# Side-chain replacements in a minibinder against a halobacterial phosphatase

The target was a low molecular weight phosphatase family protein from Halobacteria.

Target sequence: MLLIIDRLLGRSESASESEAQPIRMAFMCVQNAGRSQIATAFAECERERRDLTERIEILTGGTQPADHVHEVVVEAMAEEEFDLSGRTPKYVDLEELKTCDYLVTMGCSIAEFNPTSFGVESREWALPNPEGEDIETVRGIRQDIEGRVRSLFDEIEGTNRSESEGEHGVVPEQ

Starting binder sequence: NKLEEYKKELEKVLEKFLEKLVYNKEGLEAAQRKYKKIYAGKDEKKYEEKLEEAREIFLKNNLEAIKEFIKDLAKWLKKVAQ

This is the structural model for those sequences.
Amino acid sequence: MLLIIDRLLGRSESASESEAQPIRMAFMCVQNAGRSQIATAFAECERERRDLTERIEILTGGTQPADHVHEVVVEAMAEEEFDLSGRTPKYVDLEELKTCDYLVTMGCSIAEFNPTSFGVESREWALPNPEGEDIETVRGIRQDIEGRVRSLFDEIEGTNRSESEGEHGVVPEQ
Amino acid sequence: NKLEEYKKELEKVLEKFLEKLVYNKEGLEAAQRKYKKIYAGKDEKKYEEKLEEAREIFLKNNLEAIKEFIKDLAKWLKKVAQ
């Protein structure tokens, strides 16, 4: 009781504002063994390619984690030179999710968490579960995720620009 | 001891309500920090829109918490009045 009252009256953790905090993004699915692992691998690649490693933090997990990344996913991602065989599916707790700026869900629902209440930009990517699918199907899922990850990073970099964007021939409104 | 049971039950009702208020306050503060990080100094119109949205969500969530508390309190009062 008294601890709850203290938290209500304004003992919230004021962040240290001495440094710019990175943008935190989370990729979540049910098992953390397919879709979210593919997304995480492409996001890590995009972060490095764009020189954003100190500006973007990446989190991943599942609501019911599997023991291992699905074999067909490991195989499909190996074709793109990603080694997911050593990745361990995990659960991400609610306190970590509250700190995210972006939350991407892929066929999962996170109990007792309302992202909009915490200013978390939530996205649902309607993607089939690759578990038990043939490699050709998983390659299609992989390609779709890669495109969505690239678009997300384009959006984040566009928001951080302070320049006007008039060069593509689209008429800005007056 | 019935009196002590009723007191303990009322304390649980009150704790539940206060925890919802804490959760909603934490959410508003987190949203304000995120929107400041993302939009302030970059897209001020969007920043103000998001701040207003966050305040509206906060109000709505607190109204829902109050409604639930009133419902729980009414159940408790009915039980005690027997």
């Amino acid at each position: 009781m008294l601890l709850i009252i203290d938290r209500l009256l304004g003992r919230s953790e004021s962040a240290s504002e001495s440094e710019a905090q990175p943008i935190r993004m989370a990729f979540m699915c049910v098992q953390n063994a397919g879709r979210s692992q593919i997304a995480t691998a492409f996001a890590e690649c995009e972060r490095e390619r764009r020189d954003l490693t100190e500006r973007i933090e990446i989190l991943t997990g599942g609501t019911q984690p599997a023991d291992h990344v699905h074999e067909v996913v490991v195989e499909a991602m190996a074709e793109e030179e990603f080694d997911l065989s050593g990745r361990t599916p995990k659960y991400v707790d609610l306190e970590e999710l509250k700190t995210c700026d972006y939350l991407v869900t892929m066929g999962c629902s996170i109990a007792e968490f309302n992202p909009t209440s915490f200013g978390v930009e939530s996205r649902e990517w309607a993607l089939p579960n690759p578990e038990g699918e043939d490699i050709e199907t998983v390659r299609g899922i992989r390609q779709d995720i890669e495109g969505r990850v690239r678009s997300l990073f384009d959006e984040i970099e566009g928001t951080n620009r302070s320049e006007s964007e008039g060069e593509h021939g689209v008429v800005p409104e007056q | 001891n019935k009196l002590e049971e009723y007191k303990k039950e009322l304390e649980k009702v009150l704790e539940k309500f206060l925890e919802k208020l804490v959760y909603n306050k934490e959410g508003l503060e987190a949203a304000q920090r995120k929107y400041k990080k993302i939009y302030a100094g970059k897209d001020e119109k969007k920043y103000e829109e998001k701040l207003e949205e966050a305040r509206e969500i906060f109000l709505k969530n607190n109204l829902e918490a109050i409604k639930e508390f009133i419902k729980d309190l009414a159940k408790w009062l009915k039980k005690v009045a027997q």

All structures and binding changes came from a structure prediction model's assessment of each variant, and none was measured.

## Trial 1: E26V/L28G/K34Y

Predicted affinity fell sharply after E26V/L28G/K34Y, with the starting design as the reference. In the original binder, Glu26 formed a salt bridge with target Arg7, Leu28 grazed target Ser117, and Lys34 hydrogen-bonded to the target backbone at Lys98 and Phe118. The variant could not be placed reliably and was dropped. Lost polar contacts or a helix loosened by glycine could have contributed, but the effects were not separable.

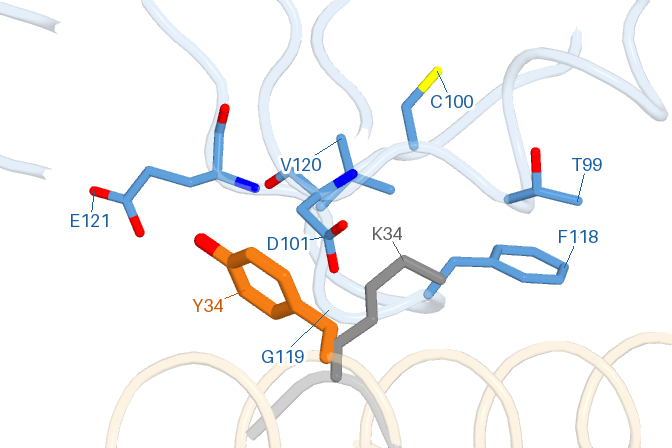
K34Y overlaid on the earlier pose near target Asp101 and Phe118, with the old side chain gray, the new one orange and target residues blue. Dashes in these pictures mark polar contacts in a single prediction; only those that persist from model to model count as bonds in the text.

## Trial 2: E19L/E29Q

E19L/E29Q was predicted to be favorable for binding. Binder Leu19 lay against target Ile4, as the glutamate had, while binder Gln29 gave up a marginal contact with target Ser12. Binder Glu15 and Lys25 also lost contacts with target Met1 and Arg7, respectively. Leucine may have suited the nonpolar isoleucine better, although removing two negative charges could also have helped. This variant became the reference.

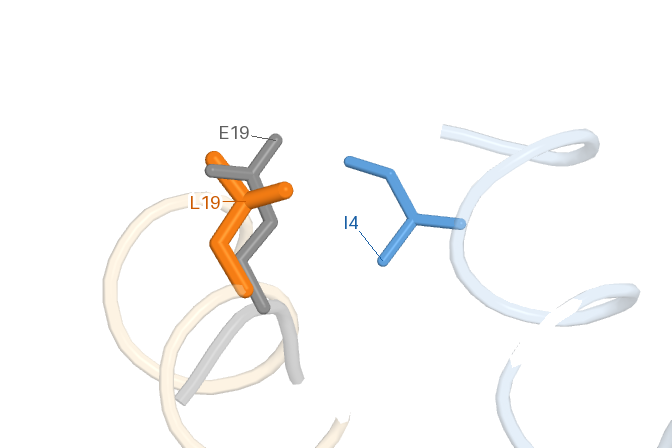
E19L beside target Ile4.

## Trial 3: K34L

Against K34L, the reference held a large advantage in predicted binding. Binder Lys34 had donated hydrogen bonds to the target backbone at Lys98, Cys100 and Phe118, and the variant had no dependable pose. A leucine side chain cannot make such bonds, so this binder probably lost an anchor with nothing to compensate.

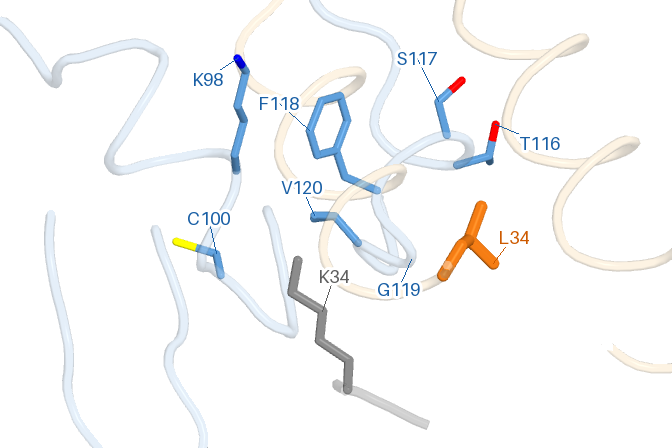
K34L overlaid on the earlier pose near target Lys98, Cys100 and Phe118.

## Trial 4: Y23M/K25I

With Y23M/K25I, the binder was predicted to grip the target less well. Binder Tyr23 had rested against target Lys98 and Phe118, whereas methionine found no lasting partner. Binder Lys25 had hydrogen-bonded to the backbone of target Leu8, a residue that isoleucine only brushed. Packing between binder Ala30 and target Phe118 also disappeared. Losing either the aromatic ring or the hydrogen bond could explain the decline, and neither replacement was kept.

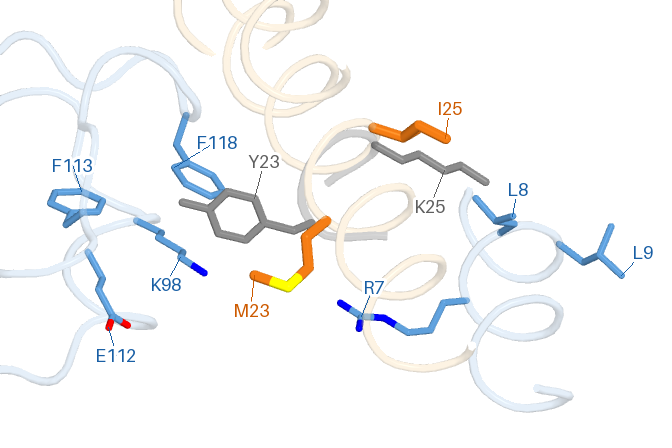
Y23M/K25I with target Leu8, Lys98 and Phe118.

## Trial 5: L28Y

Computed affinity increased after L28Y. Like the leucine before it, binder Tyr28 made only glancing contact with target Ser117, although distant binder Lys42 gained packing against target Asn160. The local contacts did not explain the improvement. Tyr28 was carried into the new reference.

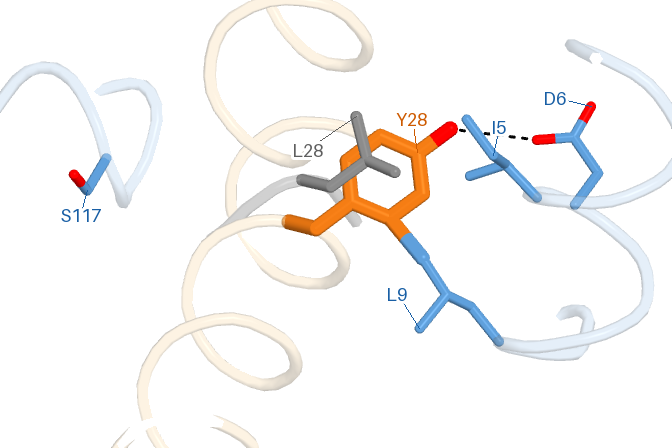
L28Y with target Ile5, Asp6, Leu9 and Ser117.

## Trial 6: K37Q/K50M/I57V

K37Q/K50M/I57V was strongly unfavorable for modelled binding. Binder Lys37 had formed a salt bridge with target Asp101 and a hydrogen bond to the backbone of target Pro22. On the binder's second helix, Lys50 had skimmed target Glu121 and Ile57 had leaned on target Thr116. No reliable pose emerged. Neutral glutamine could not preserve the salt bridge, a plausible cause that this trial did not isolate.

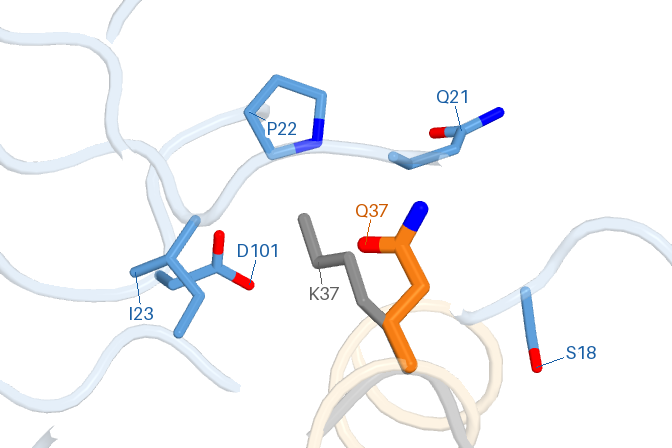
K37Q overlaid on the earlier pose near target Pro22 and Asp101.

## Trial 7: A30S/K34L/I38R

Comparing A30S/K34L/I38R with the reference gave the variant the advantage in predicted binding. Where binder Ala30 had scarcely reached target Phe118, serine packed against it and hydrogen-bonded to the target backbone at Lys98 and Phe118. Binder Leu34 gave up the lysine's backbone bonds and lay against target Gly119 and Val120. Binder Ile38 had simply touched target Asp101, but arginine added salt bridges to target Asp101 and Glu121 and a hydrogen bond to the backbone of target Gly119.

Binder Tyr23 and Ala31 also gained hydrogen bonds to the target backbone, at Glu112 and Phe118, respectively. Since K34L alone had been damaging, its companions probably compensated, with serine taking over two of the lysine's backbone partners and arginine supplying positive charge nearby. All three replacements entered the reference.

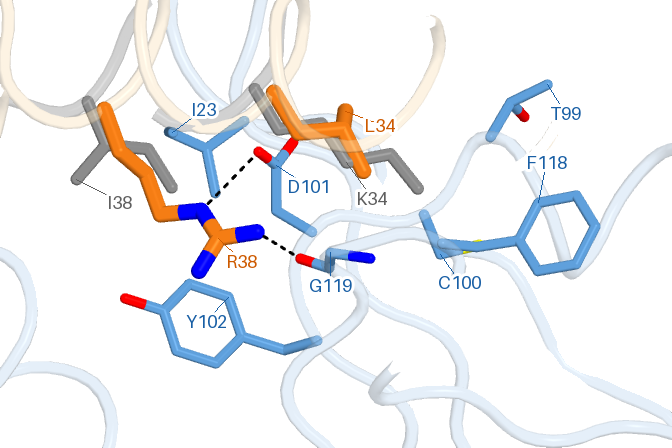
K34L/I38R with target Asp101, Phe118 and Gly119.

## Trial 8: K37Y

With K37Y, the binder's predicted grip was far weaker. Binder Lys37 had packed against target Gln21, bonded to the backbone of target Pro22 and paired with target Asp101. The tyrosine variant could not be positioned with confidence, suggesting that a bulky neutral ring was a poor substitute for a flexible, positively charged side chain.

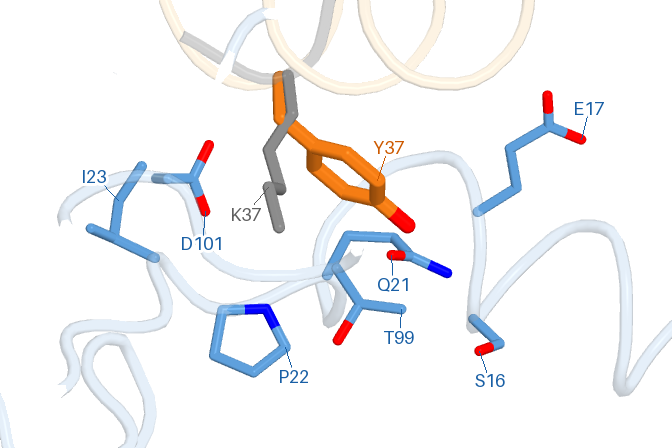
K37Y overlaid on the earlier pose near target Gln21, Pro22 and Asp101.

## Trial 9: I57N

Predicted affinity dropped far below that of the reference after I57N. Binder Ile57 had sat against target Ser117, whereas asparagine hydrogen-bonded to target Gln64 and Tyr91 in a different pose. A nonpolar side chain here may have supported the original arrangement, and the new hydrogen bonds apparently did not make up for its loss.

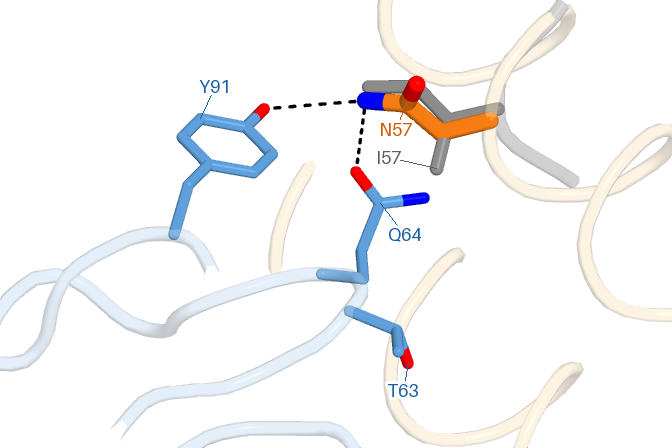
I57N near target Gln64 and Tyr91, with the old binder overlaid on the new pose.

## Trial 10: L34H/R38N

L34H/R38N was computed to be highly unfavorable for binding. In place of the leucine's packing against target Gly119 and Val120, binder His34 kept the Gly119 contact and hydrogen-bonded to target Asp101 and the target backbone at Lys98 and Cys100. Binder Asn38 also bonded to target Asp101 but lacked both of the arginine's salt bridges. The lost charge pairing may have outweighed the added hydrogen bonds, though neither replacement was tested alone.

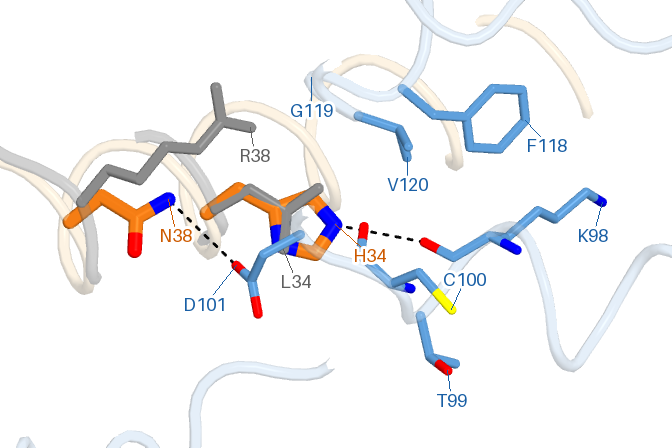
L34H/R38N near target Lys98, Cys100 and Asp101, with the old binder overlaid on the new pose.

## Trial 11: Y23F/L34R/K36R

Between Y23F/L34R/K36R and the reference, predicted binding heavily favored the reference. Phenylalanine lacked the hydroxyl with which binder Tyr23 could bond to the backbone of target Glu112. Arginine brought length and charge where binder Leu34 had met target Gly119 and Val120, while K36R conserved the charge that had paired with target Glu17. Without a trustworthy pose, the cause remained unresolved.

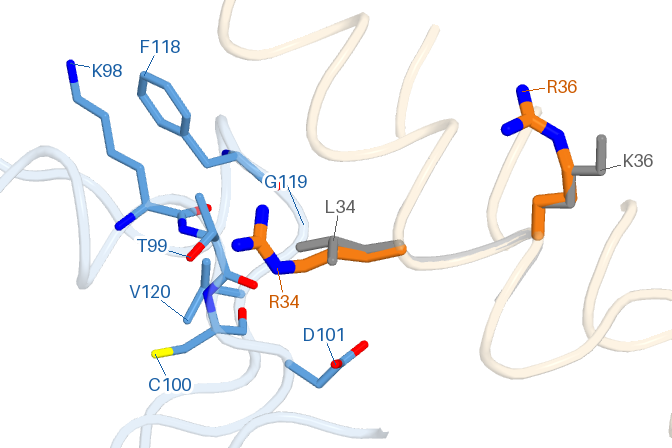
L34R/K36R overlaid on the earlier pose near target Gly119 and Val120.

## Trial 12: Y23D/S30D/L34R

With Y23D/S30D/L34R, the binder was expected to hold the target much less firmly. Binder Tyr23 and Ser30 had both contacted target Phe118 and bonded to the target backbone, while binder Leu34 had covered target Gly119 and Val120. The variant had no convincing placement. Charged aspartates cannot donate hydrogen bonds as hydroxyls do, which may have mattered, but L34R, shared with the previous trial, was also a candidate.

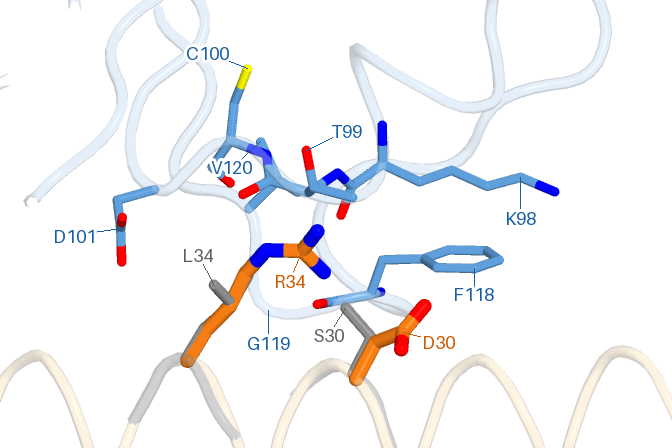
S30D/L34R overlaid on the earlier pose near target Lys98, Phe118 and Val120.

## Trial 13: Y23V/K37N/R38I

Modelled affinity decreased steeply after Y23V/K37N/R38I. The replacements removed the ring of binder Tyr23 from beside target Phe118, along with the charges through which binder Lys37 and Arg38 had engaged target Asp101. No dependable complex was obtained, consistent with the earlier losses involving these positions.

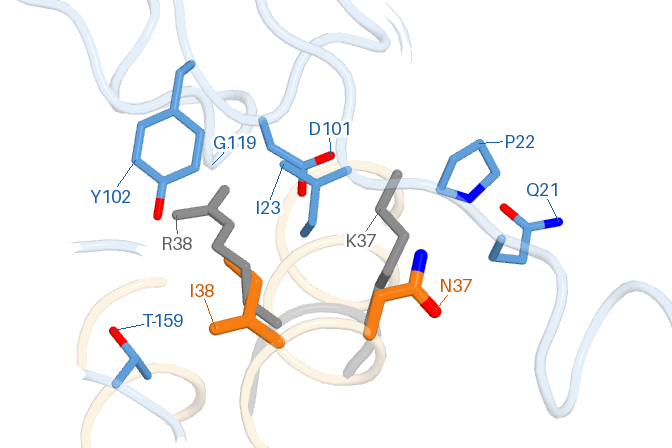
K37N/R38I overlaid on the earlier pose near target Pro22, Asp101 and Gly119.

## Trial 14: N62S

N62S was predicted to be very unfavorable for binding. Binder Asn62, on the second helix, had made no persistent contact with the target, yet the serine variant could not be placed reliably. The contacts offered no explanation.

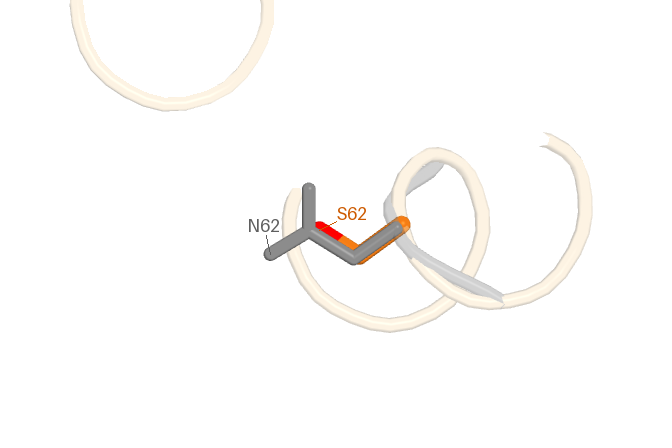
N62S overlaid on the earlier pose, with no target residue close enough to draw.

## Trial 15: R33M/K42L/N61M

R33M/K42L/N61M roughly tied with the reference in predicted binding. Binder position 33 had no regular partner before or after. In the binder's loop, Leu42 packed against target Glu163, where lysine had grazed target Asn160, and binder Met61 exchanged the asparagine's hydrogen bond to target Ser117 for packing. The binder also gained contacts with target Met1 and Leu8 but lost its hydrogen bond to target Glu112 and salt bridge to target Glu121. These changes may have cancelled, and the reference was retained.

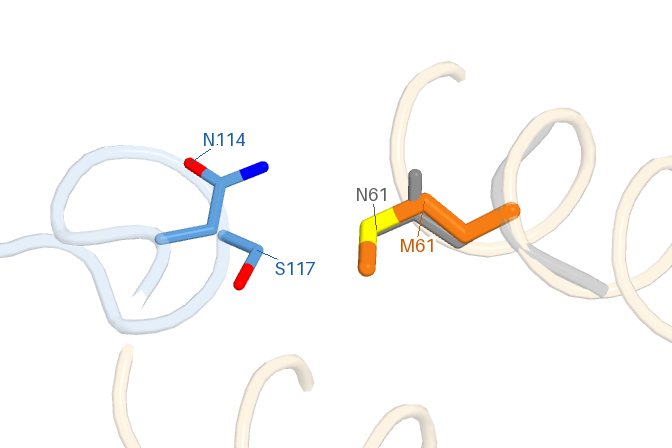
N61M near target Asn114 and Ser117, with the old binder overlaid on the new pose.

## Trial 16: L34V/Y39Q/K42L

With L34V/Y39Q/K42L, the modelled grip was much poorer. Binder Leu34 had lain against target Gly119 and Val120, and binder Tyr39 against target Thr159, but the variant's pose was uncertain. Because K42L had been tolerated in the preceding combination, the likelier causes were the lost aromatic ring or valine, which is shorter than leucine and less suited to a helix.

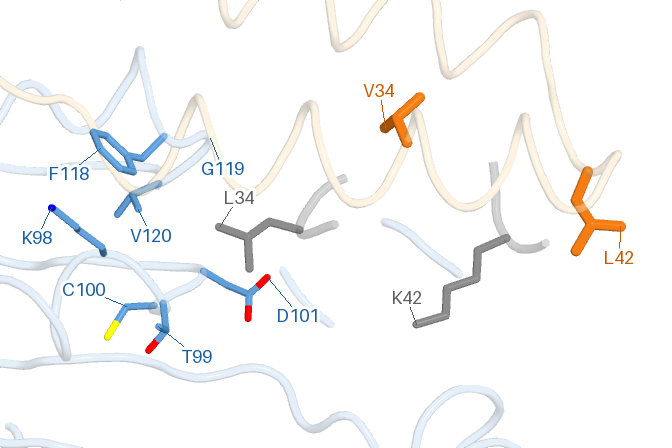
L34V/K42L overlaid on the earlier pose, with target Gly119 and Val120.

## Trial 17: A31L

Predicted affinity fell greatly after A31L. The backbone of binder Ala31 had hydrogen-bonded directly to that of target Phe118. The larger leucine may have prevented so close an approach, although there was no reliable pose to confirm this.

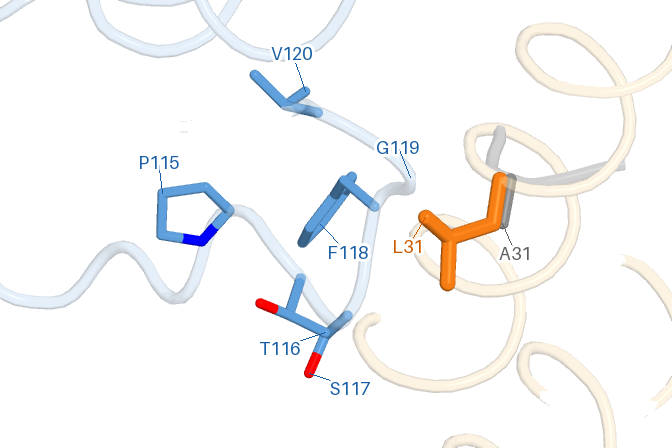
A31L overlaid on the earlier pose near target Ser117, Phe118 and Gly119.

## The final design and what the target favors

The best design came from trial 7 and carried E19L/L28Y/E29Q/A30S/K34L/I38R. Its predicted binding was far better than that of the starting design, and its interface was modelled with confidence.

Final binder sequence: NKLEEYKKELEKVLEKFLLKLVYNKEGYQSAQRLYKKRYAGKDEKKYEEKLEEAREIFLKNNLEAIKEFIKDLAKWLKKVAQ

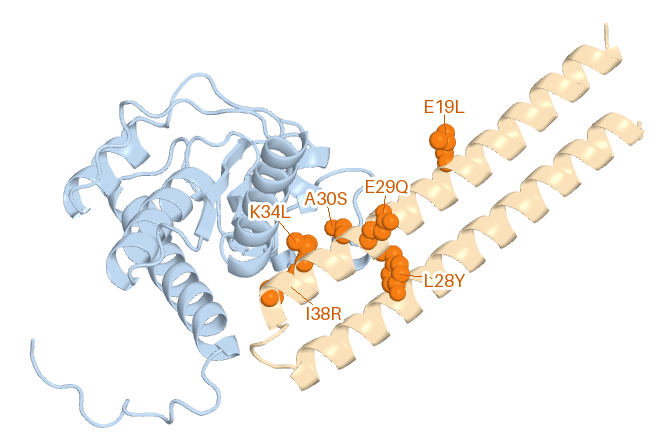
The final complex, with the target pale blue, the binder pale orange and side chains that differ from the start as orange spheres.

The predictions favored a first helix that presented positive charge to target Asp101 and Glu121 through binder Lys37 and Arg38, and fitted closely along target Phe118 to Val120. On the binder, that fit involved an aromatic Tyr23, a small hydrogen-bond donor at Ser30, a compact Ala31 and a nonpolar Leu34, the last favored only alongside Ser30 and Arg38. Binder Tyr28 and the Leu19/Gln29 pair also helped, for less clear reasons, and the second helix fared best with Ile57 and Asn62 retained.

The predictions disfavored bulk at binder position 31, asparagine at 57, and removal of Lys34 without other polar contacts to take its place. Every variant that removed the positive charge at binder position 37 or 38 also fared far worse.